The target is Cx9C motif-containing protein 4, mitochondrial, from Agaricales.

Target sequence: MAQDFKDPPCQAQACDLQACLNKNTYKPEKCDQHLRNLYLCCQRMYQESSDGKVESTACPIPNVVERWLKDHGQLEPQSKK

Starting binder: SKERKEEIYKQFQFFKKFLQKQMKSQLKKAKENSDDDDSKEAIKKIHKDYEKSLKGLQLFFESFLKDAENN

All structures and binding effects here are computed rather than measured, and they may be mistaken.

The first variant carries E7R, and predicted affinity decreases sharply. Glu7, in the binder's first helix, hydrogen-bonds to the target's Asn63, whereas the arginine variant cannot be placed reliably on the target. The target's Arg67 lies in the same region, so reversing the charge may create repulsion. The starting design remains the template, the best design so far and the basis for the next variant.

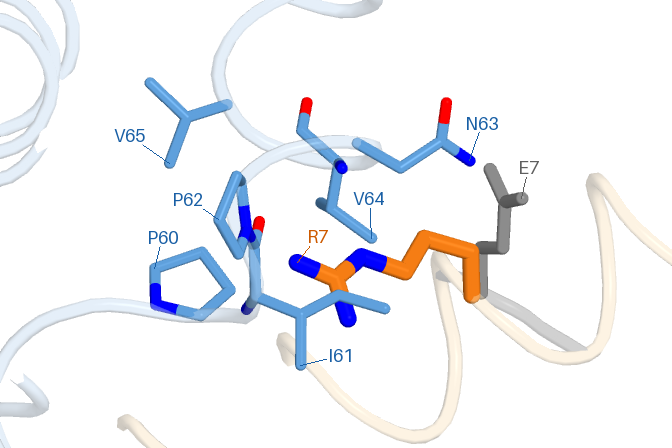
E7R, with the variant laid onto the earlier design's pose, showing the old side chain in gray, the new one in orange and target residues Pro60 to Val65 in blue. In every panel, a dashed line is a polar contact in that particular model; the description keeps to bonds found in a majority of the models.

Together, F18H and K55Y are predicted to diminish binding. In the template, Phe18 rests against the target's Gln11 and Ala14, and Lys55, in the second helix, lies along the target's loop residues Thr25 and Tyr26. Histidine is more polar than phenylalanine, and tyrosine replaces a flexible chain with a rigid ring. Either could be responsible, as the variant has no dependable pose to inspect.

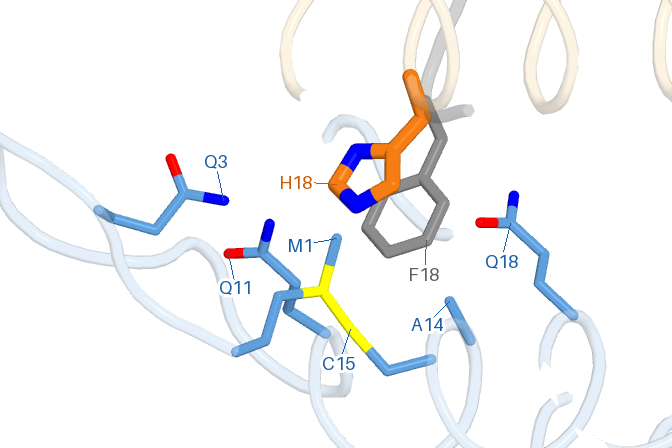
F18H near target Gln11, Ala14, Cys15 and Gln18.

L57A is expected to enhance affinity. Leu57, in the second helix, packs against the target's Leu21, which alanine only grazes. Binder Ser53 now presses on target Gln18, and binder Phe60 reaches target Cys31. In exchange, the binder's Glu7 loses its hydrogen bond to Asn63, and its Gln11 and Phe15 stop packing on target Tyr39 and Leu35, respectively. Removing bulk may let the second helix settle more comfortably against the target. This variant becomes the template.

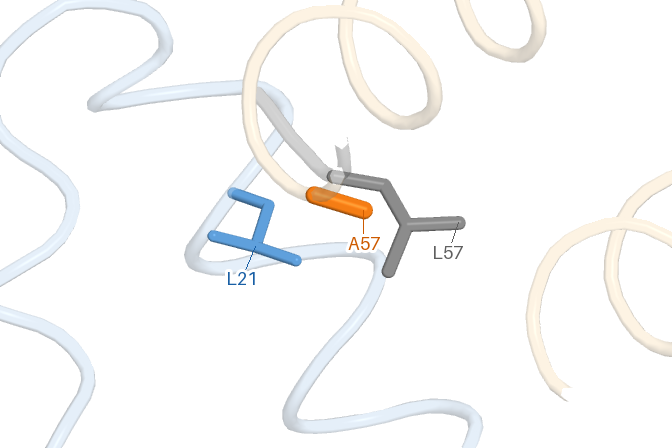
L57A beside target Leu21.

With Q11N and S53K, the modelled interface deteriorates severely. The template's Gln11 hydrogen-bonds to target Tyr39 and touches Val64, while its Ser53 hydrogen-bonds to target Gln18 and sits against both Gln18 and Asn22. No reliable pose emerges for the variant. Asparagine may be too short to reach the tyrosine well, or lysine too long for the serine's niche, but the two effects cannot be separated.

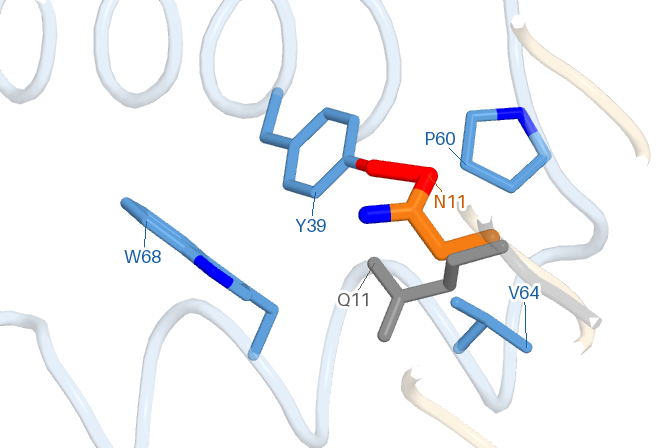
Q11N among target Tyr39, Pro60, Val64 and Trp68.

Combining D36G with F60L leaves predicted affinity about the same. Binder position 36 is in a loop and has no lasting contact with the target as either residue. Phe60 spreads over the target's Leu21, Pro28, Cys31, Asp32 and Leu35, of which leucine keeps only Pro28, and the hydrogen bond from binder Gln11 to target Tyr39 also disappears. The contacts do not explain why these losses cost so little. Neither substitution is kept.

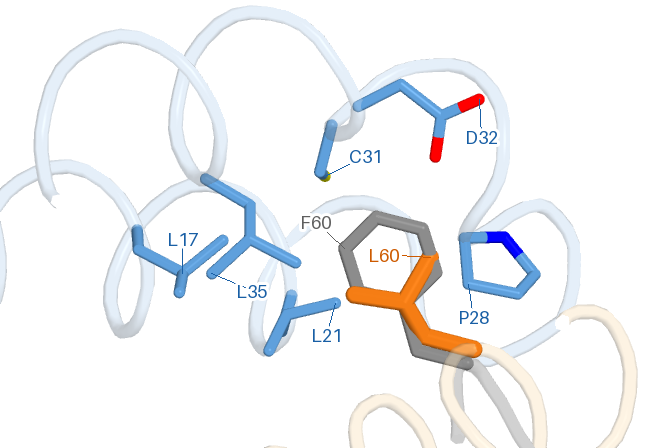
F60L facing target Leu21, Pro28, Cys31, Asp32 and Leu35.

F60M on its own also has no appreciable effect on predicted binding. Like leucine, methionine retains only the contact with target Pro28. This suggests that a medium-sized hydrophobic side chain is enough here and that the ring's wider footprint adds little. The template keeps Phe60.

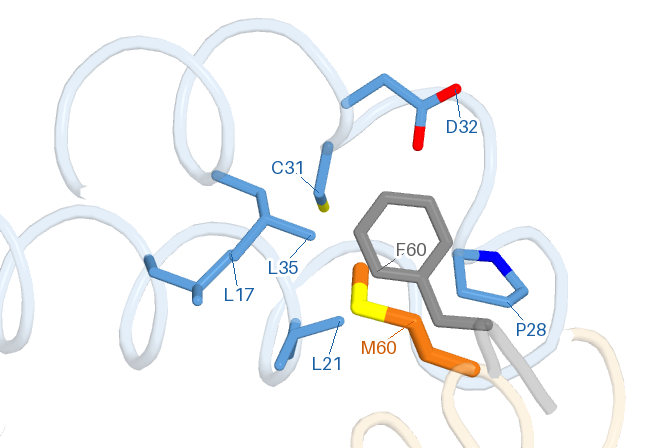
F60M facing target Leu21, Pro28, Cys31, Asp32 and Leu35.

Expected affinity holds steady with S53G. Serine's hydrogen bond to target Gln18 and its packing on Gln18 and Asn22 give way to a hydrogen bond from the glycine backbone to Asn22. Binder Gln11 also regains its packing on target Tyr39. The hydroxyl therefore seems dispensable, perhaps because the binder's backbone comes close enough to stand in for it. The template is unchanged.

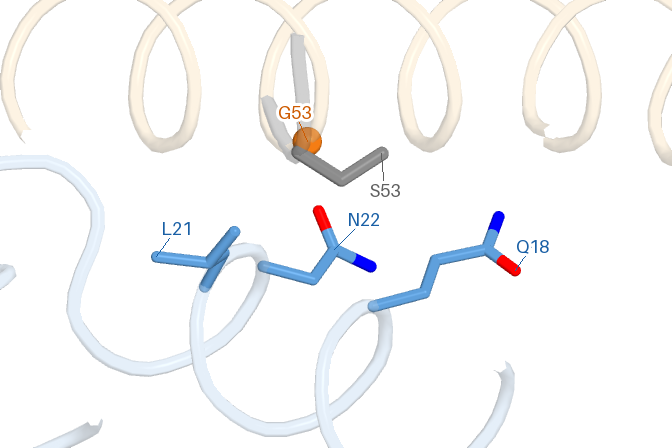
S53G next to target Gln18, Leu21 and Asn22.

The pair Q11D and S53T is expected to reduce affinity. Asp11 keeps glutamine's hydrogen bond to target Tyr39 and its contact with Val64, and also touches target Pro60, but it brings a charge into nonpolar surroundings. Thr53 still packs on target Gln18 and Asn22, without serine's hydrogen bond. Nearby, binder Lys52 comes away from target Asn22 and binder Lys55 from target Tyr26. Threonine's extra methyl may push this stretch of helix outward, though the aspartate could equally be to blame.

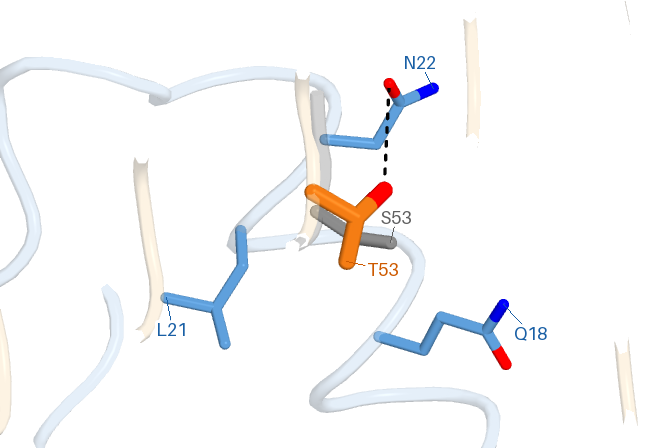
S53T next to target Gln18, Leu21 and Asn22.

Predicted affinity decreases with F64I. Phe64, late in the binder's second helix, packs against the target's Leu35 and Trp68. Isoleucine makes no consistent contact with the target, and binder Phe60 loses touch with target Cys31. Hydrophobicity alone appears insufficient here: the shorter, branched side chain probably lacks the reach and flat face that let phenylalanine meet the tryptophan.

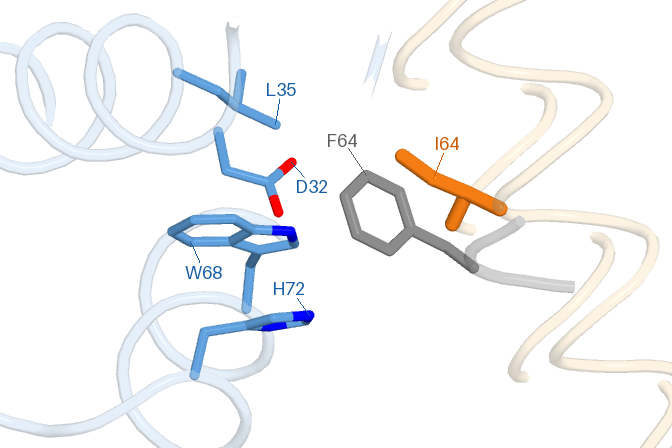
F64I opposite target Asp32, Leu35, Trp68 and His72.

F15L is likewise predicted to diminish binding. In the template, Phe15 extends from the first helix to the target's Leu17 and Leu21, while leucine reaches only Leu17. The smaller side chain presumably leaves part of this hydrophobic surface unfilled, so Phe15 stays.

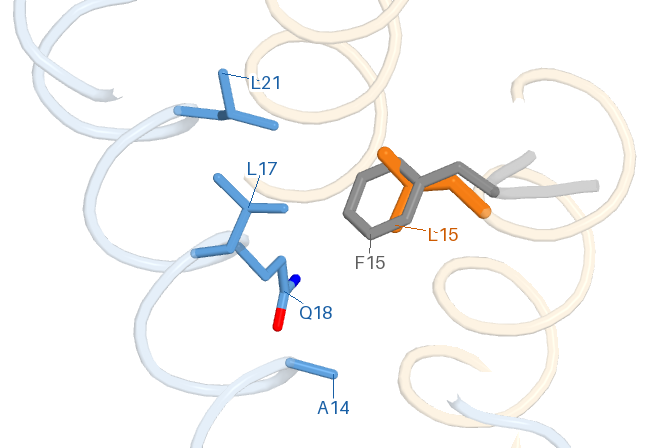
F15L near target Ala14, Leu17, Gln18 and Leu21.

When F15V is paired with S53Q, expected affinity falls steeply. The variant has no trustworthy pose in which to follow the contacts of Phe15 with the target's leucines, or those of Ser53 with target Gln18 and Asn22. Valine removes even more hydrophobic bulk than leucine did, and glutamine adds length where the two proteins sit close. Both are plausible causes.

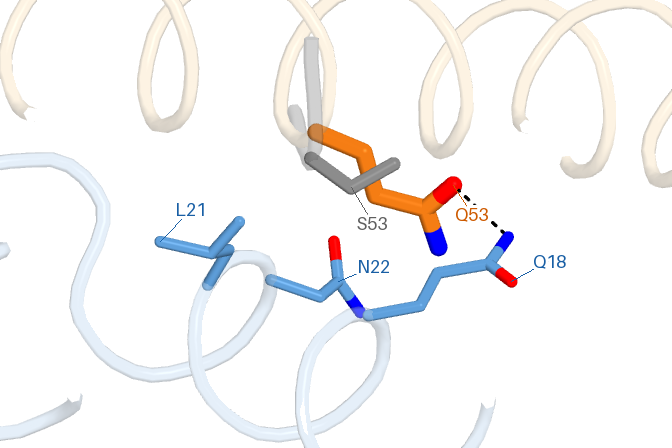
S53Q next to target Gln18, Leu21 and Asn22.

L19F and S63R together are predicted to boost binding. Phe19 packs on target Gln18, as leucine did. Binder Ser63 had no regular partner, but arginine reaches across to lie against target Glu29 and form a salt bridge with Asp32, a good match for this acidic patch. Binder Phe15 gains contact with target Leu35 and Leu38, and binder Gln11 with target Tyr39. Binder Arg4 is no longer close to the like-charged Arg67 of the target, while Ser53 gives up its packing on target Gln18. The salt bridge is an appealing explanation, but neither substitution is tested alone. Both enter the template.

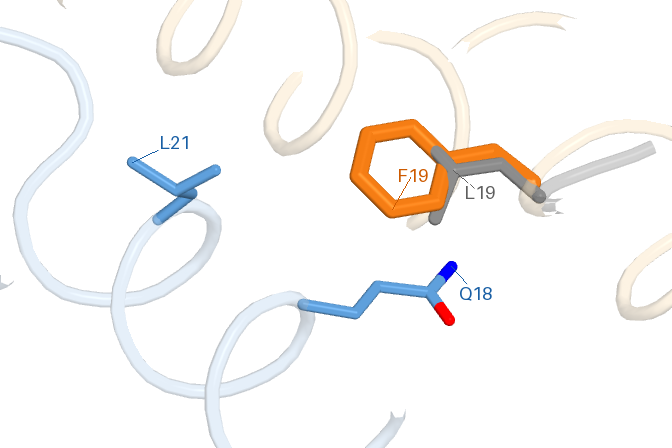
L19F beside target Gln18 and Leu21.

E3D makes little difference to the modelled interface. Glu3, near the binder's N-terminus, forms a salt bridge with target Arg67, which the shorter aspartate only brushes. Binder Arg4 also returns to the vicinity of Arg67. This salt bridge seems to contribute little, possibly because binder Glu7 pairs with the same arginine in the template. Glu3 is retained.

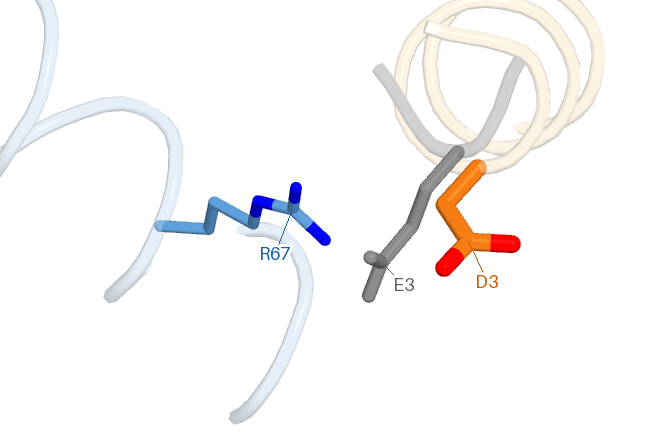
E3D beside target Arg67.

The variant with F15E and L59Y is expected to reduce affinity drastically. The template's Phe15 now nestles among the target's Leu17, Leu35, Leu38 and Tyr39, and its Leu59 touches target Tyr26. The variant's placement is too uncertain to read new contacts. Burying a carboxylate among leucines would be costly, in keeping with the other replacements of Phe15, although the bulkier Tyr59 may also contribute.

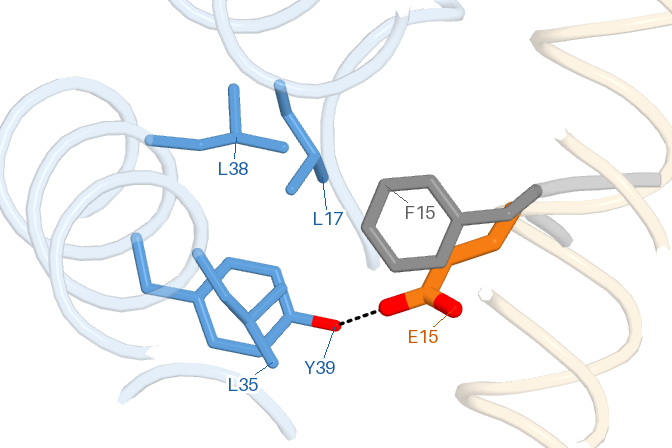
F15E among target Leu17, Leu35, Leu38 and Tyr39.

With E7D and F60M, the modelled interface improves. Asp7 preserves glutamate's salt bridge to target Arg67 but packs on target Val64 instead of along the arginine. Met60 keeps target Pro28 and Cys31 and releases Leu21, Asp32 and Leu35. Binder Leu59 gains contact with Pro28, and binder Arg4 packs against Arg67 despite their like charges. F60M alone was neutral on an earlier template, which hints at a role for the shorter acid, but the gain may depend on the combination. This variant is the new template.

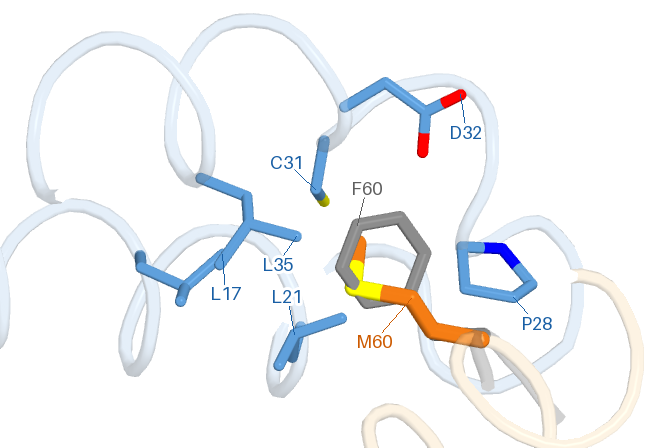
F60M facing target Leu21, Pro28, Cys31, Asp32 and Leu35.

Predicted affinity is essentially unchanged by H47R. Neither histidine nor arginine at this position in the second helix stays in contact with the target, so the added charge has no apparent partner. Binder Arg4 stops packing on target Arg67, with no evident consequence. The template keeps His47.

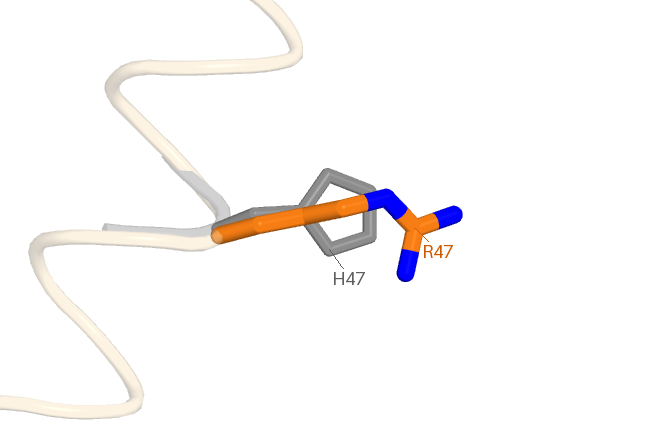
H47R, with no target residue close enough to be drawn.

R4M with Q22L is predicted to diminish binding. Arg4 packs on the target's Arg67 and Asp71 and forms a salt bridge with the latter. Methionine removes the clash of charges with Arg67 and still touches Asp71, but cannot form the bridge. Binder Gln22 only skims target Gln11, Cys15 and Gln18, whereas leucine packs on Cys15 and Gln18. Binder Phe19 gains target Leu21, and Ser53 packs on target Gln18 and shifts its hydrogen bond from that residue's backbone to its side chain. The lost salt bridge may outweigh the extra packing, though a cost from Leu22 cannot be excluded. Neither substitution is adopted.

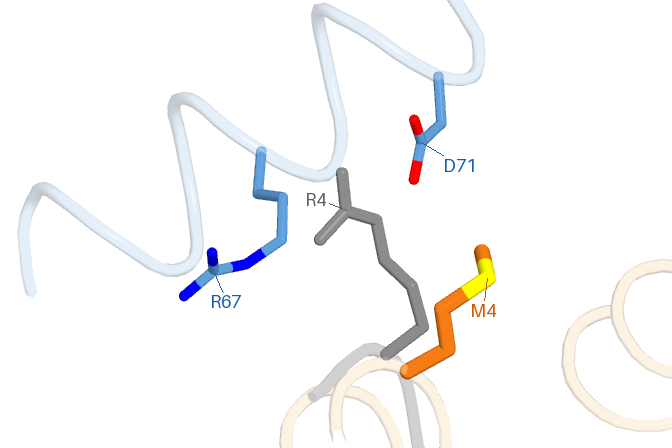
R4M beside target Arg67 and Asp71.

The best design overall carries E7D, L19F, L57A, F60M and S63R. Its predicted affinity is far higher than that of the starting binder, and its interface is modelled with confidence.

Final binder: SKERKEDIYKQFQFFKKFFQKQMKSQLKKAKENSDDDDSKEAIKKIHKDYEKSLKGAQLMFERFLKDAENN

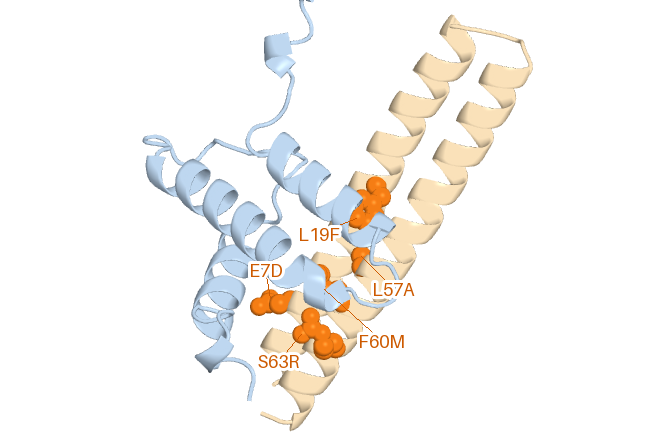
The whole final complex, with the target in pale blue, the binder in pale orange and the side chains that differ from the start as orange spheres.

The predictions favor a binder that brings aromatic side chains to the target's hydrophobic surface. The best-supported positions are Phe15, among the target's Leu17, Leu35, Leu38 and Tyr39, and Phe64, against its Leu35, Trp68 and His72. Binder Phe14 covers the target loop from Thr57 to Pro60, but is never varied, and Phe18 meets target Ala14 and Ala58. Binder position 60, over target Pro28, accepts phenylalanine, methionine or leucine. Small residues suit the stretch facing target Gln18 to Asn22: alanine at binder position 57, and serine or glycine at 53.

Around this core, the models favor complementary polar groups: an acid at binder position 7 for target Arg67 and, on the evidence of paired substitutions, glutamine at 11 for Tyr39, arginine at 4 for Asp71 and arginine at 63 for Glu29 and Asp32. They argue against a positive charge at binder position 7, smaller side chains at 15 or 64 and, less certainly, a charge at 15 or anything larger than serine at 53.